Nanobody mutations at the interface with a 2'-5' RNA ligase

Target, a 2'-5' RNA ligase from Bacteroidota: MQHSRQQLTLFINEERGLFESIRVRYNPAQHALIAAHITLCREDELLLPKVVDNIRSLRLQPITVTLGPPARFADGRGLWLPGVGENTGFHELRTQLLNGVVAIPRHQHPHITLIHPRNGLCTTAIFDELKEYRFPTRLRFQQISLICQQGENAWELQEQFELSY

Starting nanobody: QVQLVESGGGLVQPGGSLRLSCAASGIDLSIASMGWYRQAPGKQRELVARSITSRVTNYADSVKGRFTISRDNDKSTVYLQMNSLKPEDTAVYYCNIEMGFSDGPEDFESWGQGTQVTVSS

Structure prediction before any mutation:
């Protein structure tokens, strides 16, 4: 029970009912673990406390993420809304948070996972149904959430930070 | 299939300039990072410059102020303008493209074949 991990994430607040209704129906196992979100920094990027210090010391602005239509991934087993266009605000935020932490941060493409291949399965029938849905294409984020998972339990919110500059 | 074609390398005197180009096919550059790495004989490949977006870039300390990376997403091309070249900049320069998806196995990385830059007095 000593195996915990932390991430920074952007939880979906706009149109949350739409996202969660789909996730509870088509990927209930993942829905039980974490709400709909865009991952900002993974646990291997938070092995040093510097990222949290950056959040607390920086004057961070809200960001908007632009998303494309549903697409399949992981040999078709997964379904997501991928980021489209450069999403410069997302990448600037990552650069600010990881300053002094990782010399060359990996590229992270912003996205919302609707059906995760670890514990869900996107069939062709499911994809044909969901590609007809009208998803929001621009989402604004005013908060960063620090979340923690103990073992394989649900992710729990530890702290929220405002992007209010 | 993603293909990367470098050009613009060559022999130049110290203090000179070169412009490298890397044309990518088979991928939308607006959602990917592209960059330049270099490898001198007997050394490890190292980052030179990276364009995460048109406005978000990384540079190695050794090239800051001398090299400028830029991209043209419509032409699927990234450029490296190298000014004030030094003998230490002699290396094979490789173009790299990267697109990371933390939630799945769609992470992607590709390398060009490299172009030689030689700075000799």

The site takes in the target's loops at G83 to E86 and A103 to H109, a helical face running from T88 to T95, and a patch around F73, A74, W80 and H111. The nanobody's CDR1 and CDR2 meet the loops and helix, while CDR3 runs along H107 to H109 toward the patch. Numbering is sequential along each chain, not by an antibody scheme. All structures and binding effects here are computed, not measured. Each trial mutates the baseline, the best design so far.

Trial 1. With I to L at position 52 and D to S at position 103, the complex is predicted to form far less readily. In the baseline, I52 of CDR2 rests against the target's H91, and D103 of CDR3 hydrogen bonds to the target's H111. Leucine branches differently, and serine is shorter and uncharged, so either could spoil a contact. The variant has no reliable pose to tell them apart, and both are dropped.

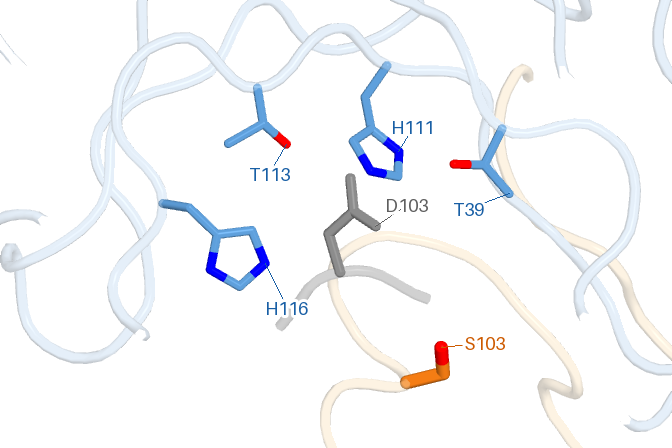
D to S at position 103, overlaid on the baseline pose near target H111, T113 and H116, with the old side chain gray, the new one orange and target residues blue. Here and below, any dashes link polar atoms that lie close in one sampled model; the description keeps to bonds found in a majority of the models.

Trial 2. Should S to G at position 54 be adopted, the target is expected to be held far more weakly. S54 in CDR2 hydrogen bonds to the target's E86 through both backbone and hydroxyl. Glycine removes the hydroxyl and loosens the loop, which may be why no dependable pose emerges. Serine stays.

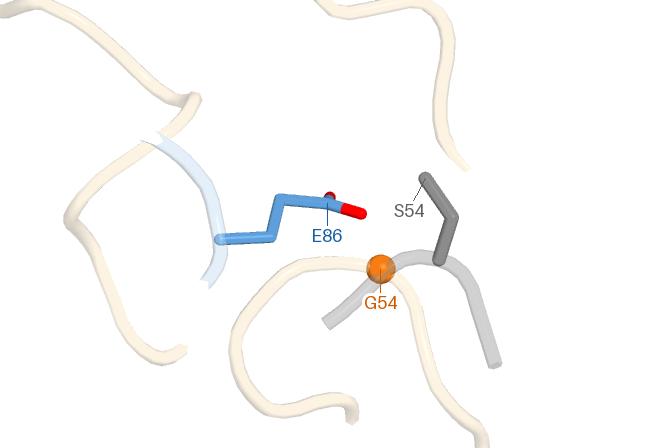
S to G at position 54, overlaid on the baseline pose beside target E86.

Trial 3. As for I to T at position 31 with G to A at position 100, predicted binding is much looser. I31 lies against the target's V84 and H109, and the backbone of G100 bonds to its H107 and H109. Threonine offers less nonpolar surface, and alanine restricts the backbone, but without a credible pose neither can be singled out. Neither is kept.

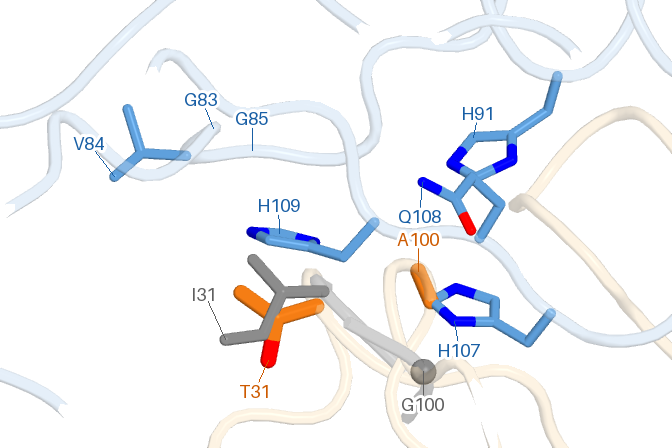
I to T at position 31 and G to A at position 100, overlaid on the baseline pose near target V84, H107 and H109.

Trial 4. In the variant with S to A at position 33, the modelled hold on the target is stronger. This CDR1 residue sits against the target's H107 before and after. A methyl group plausibly suits the ring better than a hydroxyl that makes no hydrogen bond to the target. A33 enters the baseline.

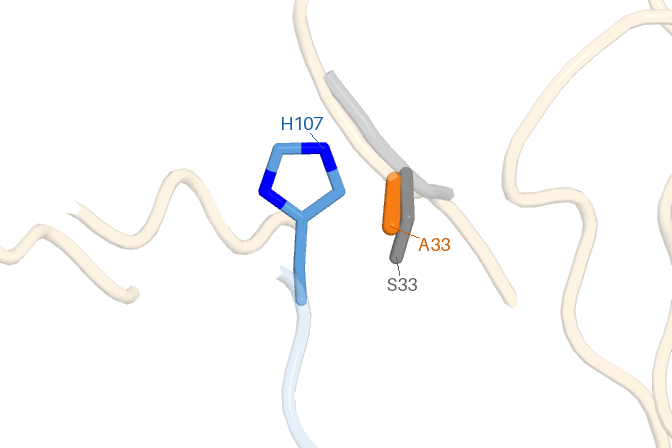
S to A at position 33, beside target H107.

Trial 5. The variant with E to L at position 106 is computed to bind about as favorably as the baseline. Although this CDR3 glutamate touches the target in the starting design, it has no stable contact in the current baseline, and neither does leucine. A salt bridge appears between binder R55 and target E92 without a clear gain. Glutamate stays.

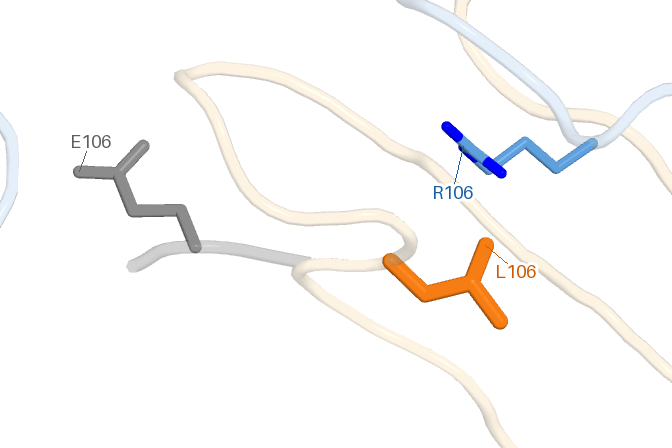
E to L at position 106 near target R106, with the baseline overlaid on the variant's pose.

Trial 6. With E to N at position 98, the complex is predicted to form less readily. E98 in CDR3 lies against the target's H107 and hydrogen bonds to its backbone, whereas the shorter asparagine only grazes it. Binder G100 also loses its bond to H107, and binder R71 its salt bridge to target E86. New contacts, including binder D103 with target R42, apparently do not compensate, so E98 stays.

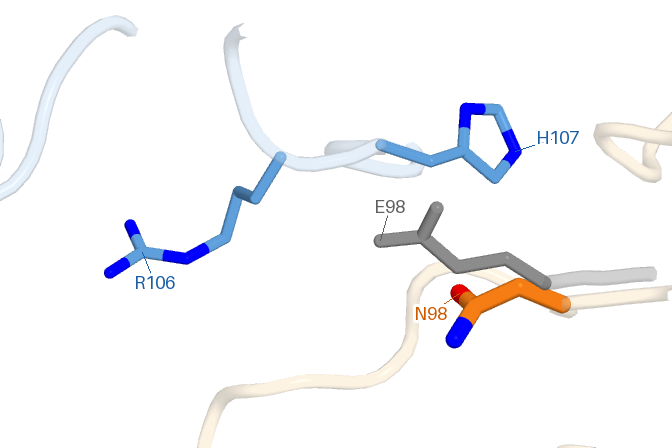
E to N at position 98, near target R106 and H107.

Trial 7. Should N to F at position 58 be adopted, the target is expected to be held more tightly. Asparagine makes no lasting contact from this end of CDR2, but phenylalanine reaches the target's T95, I104 and P105. Covering that largely nonpolar surface seems to outweigh the loss of binder R50's hydrogen bond to the target's P105 backbone. F58 joins the baseline.

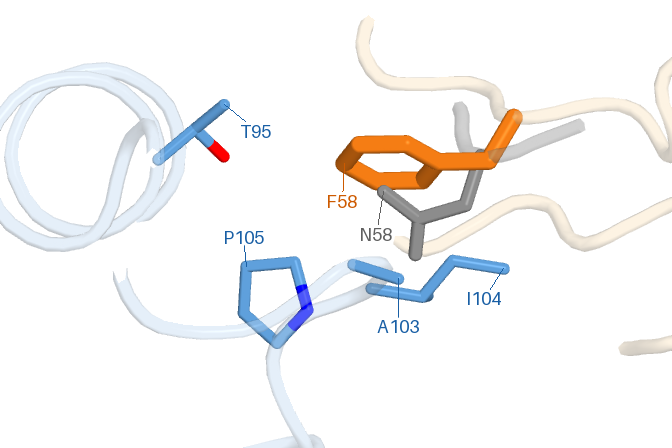
N to F at position 58, with target T95, I104 and P105.

Trial 8. For F to Y at position 58 with P to T at position 105, predicted binding is much like the baseline's. Tyrosine keeps the ring's contacts and adds a hydrogen bond to the target's T95. In CDR3, threonine gives up proline's contact with the target's F73. The effects may cancel or may both be small, and the baseline stands.

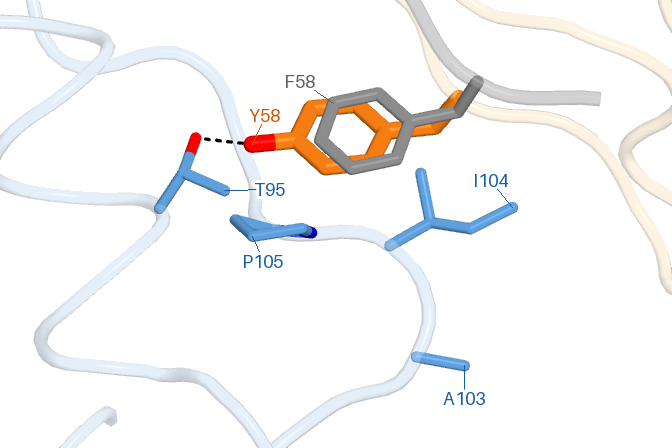
F to Y at position 58, with target T95, I104 and P105.

Trial 9. In the variant with R to F at position 50 and R to T at position 55, the modelled hold is far weaker. R50 only brushes the target's I104 to H107, while R55 rests on its T88 and pairs with its E92. Threonine loses both contacts, and F50 meets target W80, P82 and H109 in a shifted pose. Lost charge pairing and a disruptive ring are both possible causes, and both arginines stay.

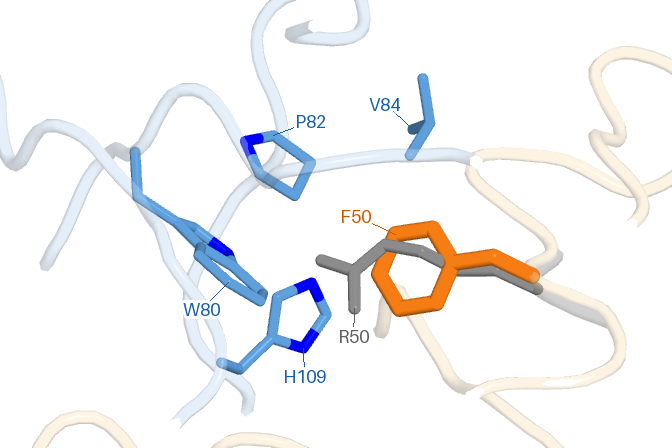
R to F at position 50 near target W80, P82 and H109, with the baseline overlaid on the variant's pose.

Trial 10. The variant with S to R at position 54 and S to Q at position 102 is predicted to bind less favorably than the baseline. R54 keeps the backbone bond to the target's E86 and forms a salt bridge with it, but binder R71 loses its own, so the new arginine may merely displace the old. Q102 trades serine's hydrogen bonds to target R42 and Q108 for one to the H107 backbone. The pair is discarded.

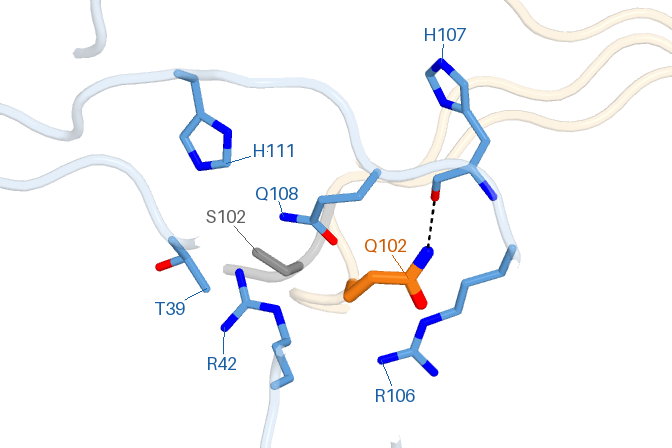
S to Q at position 102, near target R42, R106, H107 and Q108.

Trial 11. With M to P at position 34, the complex is predicted to form about as readily. Neither residue at this CDR1 position engages the target, and an added contact between binder I52 and target H107 brings no evident benefit. Methionine is retained.

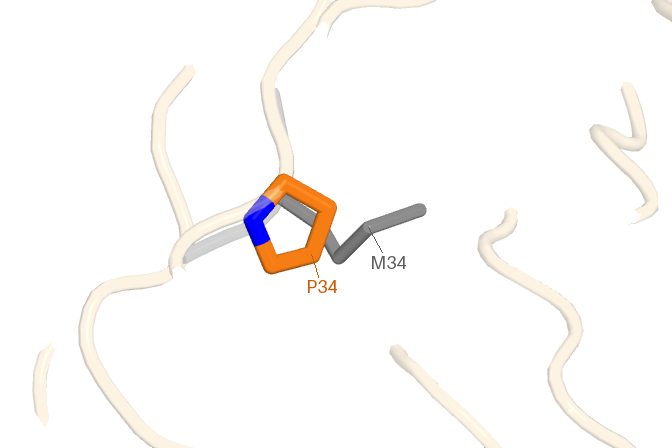
M to P at position 34, with no target residue close enough to draw.

Trial 12. Should S to I at position 30 and I to M at position 31 be adopted, the target is expected to be held much more weakly. I30 touches the target's G85 as serine does, while M31 keeps target H109 but loses V84 and a backbone bond to H107. The bridge from binder R71 to target E86 also goes. CDR1 may fit this loop too closely for such reshaping, and neither mutation is kept.

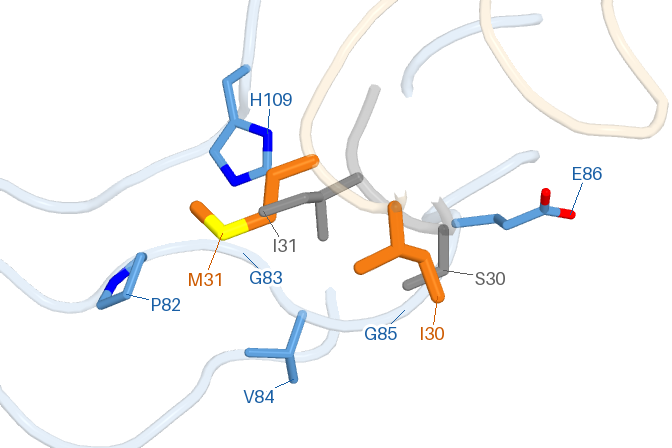
S to I at position 30 and I to M at position 31, near target V84, G85, E86 and H109.

Trial 13. As for S to I at position 30 with F to Y at position 58, predicted binding is far looser. Y58 bonds to the target's T95 but slips off its I104. I30 now presses on target E86 as well as G85, and binder R71 again loses its bridge. Since tyrosine is tolerated in trial 8, crowding by I30 is the likelier cause, though it is never tested alone. The baseline stands.

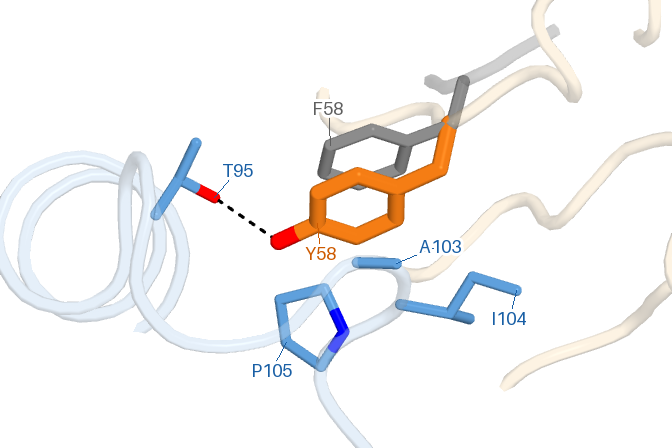
F to Y at position 58, near target T95, A103, I104 and P105.

Trial 14. In the variant with V to P at position 56, the modelled hold is much weaker, and no reliable pose is found. V56 only skims the target's helix from T88 to T95, so lost contacts explain little. Proline removes a backbone NH and may distort CDR2 next to S54 and R55. Valine stays.

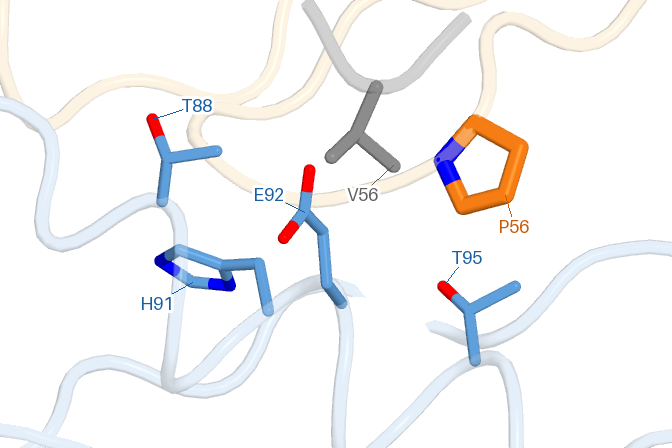
V to P at position 56, overlaid on the baseline pose near target T88, H91, E92 and T95.

Trial 15. The variant with S to Y at position 102 and P to L at position 105 is predicted to bind more favorably than the baseline. Y102 gives up serine's bonds to target R42 and Q108 and only grazes W80, while L105 meets target D75 where proline meets F73. Binder F101 moves from target H109 to H111, and binder D103 settles against target A74. CDR3 may seat better this way, but neither mutation can take the credit alone. Both enter the baseline.

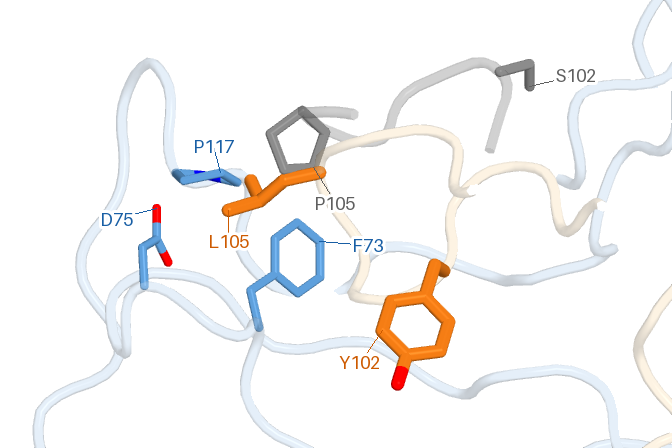
S to Y at position 102 and P to L at position 105 near target F73, D75 and P117, with the baseline overlaid on the variant's pose.

Trial 16. With A to V at position 32, the complex is predicted to form about as readily. Both CDR1 residues make only glancing contact with the target's H107, so the extra bulk seems to find little to cover. Binder M99 and G100 gain contacts with target H109 and H107 to no clear effect. Alanine stays.

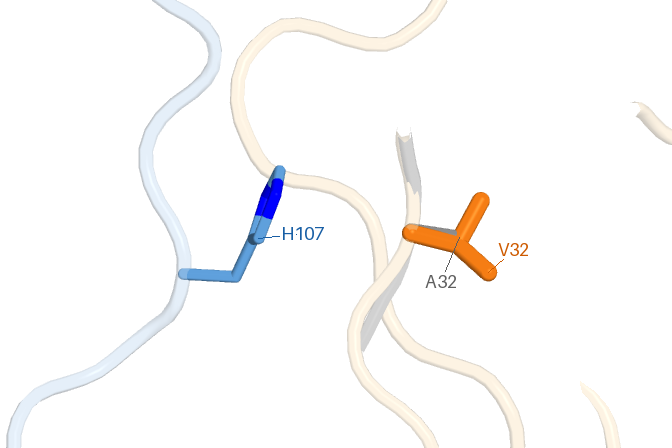
A to V at position 32, near target H107.

Trial 17. Should E to K at position 106 be adopted, the target is expected to be held about equally tightly. Neither side chain has a lasting target contact, which probably explains why reversing the charge matters as little as removing it in trial 5. Glutamate stays.

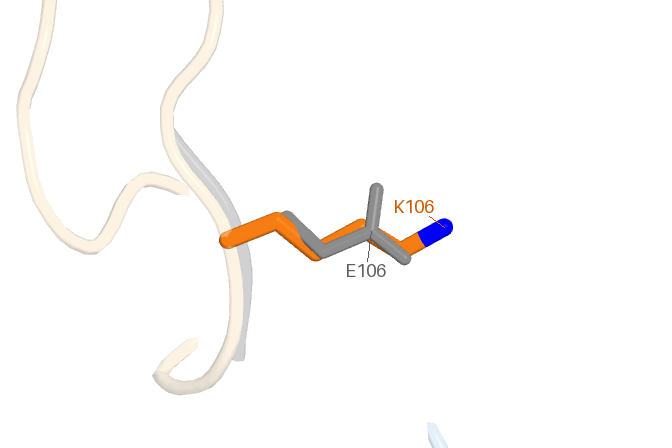
E to K at position 106, with no target residue close enough to draw.

Trial 18. For G to R at position 100 with G to Y at position 104, predicted binding is looser. R100 preserves the backbone bonds to the target's H107 and H109, and Y104 reaches its A74 and P117 where glycine only skims F73 and W80. However, binder E98 loses its bond to target H107, and binder D103 leaves target A74. The added bulk may unsettle CDR3, and both glycines stay.

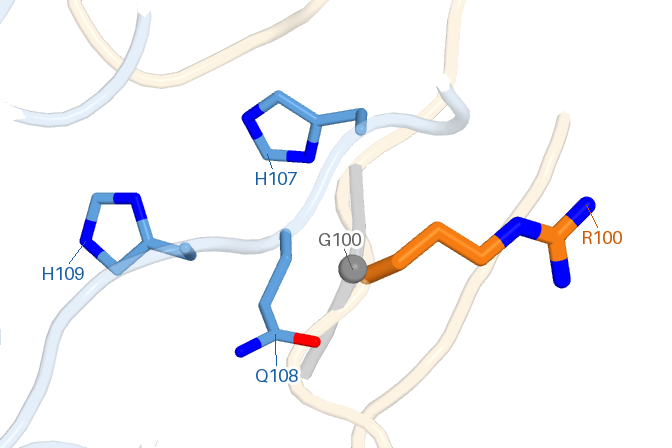
G to R at position 100, with target H107, Q108 and H109.

The best design comes from trial 15 and carries A33, F58, Y102 and L105. It is predicted to bind far better than the starting nanobody, with a confidently modelled interface.

Final nanobody: QVQLVESGGGLVQPGGSLRLSCAASGIDLSIAAMGWYRQAPGKQRELVARSITSRVTFYADSVKGRFTISRDNDKSTVYLQMNSLKPEDTAVYYCNIEMGFYDGLEDFESWGQGTQVTVSS

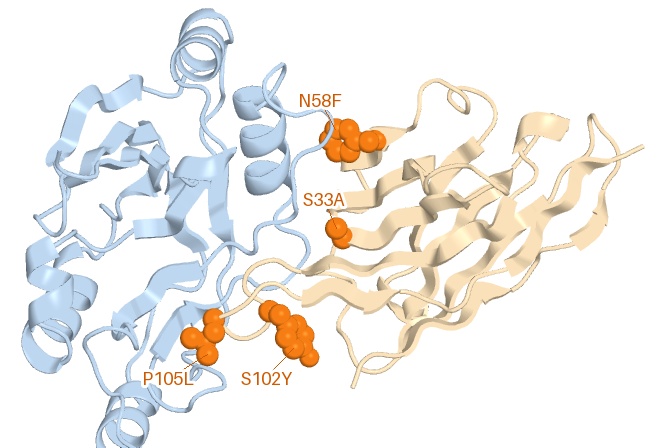
The final complex, with the target pale blue, the nanobody pale orange and side chains that differ from the start as orange spheres.

The predictions favor a binder that surrounds the target's E86 with polar partners, here S54, R71 and N73. Every variant seen to lose the R71 salt bridge has weaker predicted binding. Along the target's H107 to H109, they favor a small nonpolar residue at binder position 33, glutamate's reach at 98 and backbone hydrogen bonds from 100, with I31 covering target V84 and H109. An aromatic ring at binder position 58 suits the target's T95, I104 and P105, while binder I52 and R55 meet H91 and E92 on the helix. In CDR3, Y102 and L105 are favored as a pair, with F101 against the target's H111.

The predictions argue against glycine at binder position 54, proline at 56, asparagine at 98 and probably isoleucine at 30. They also disfavor replacing R50 and R55 together, or adding bulk at both 100 and 104, though the individual contributions are unresolved. The mutations tried at binder positions 32, 34 and 106 make little predicted difference.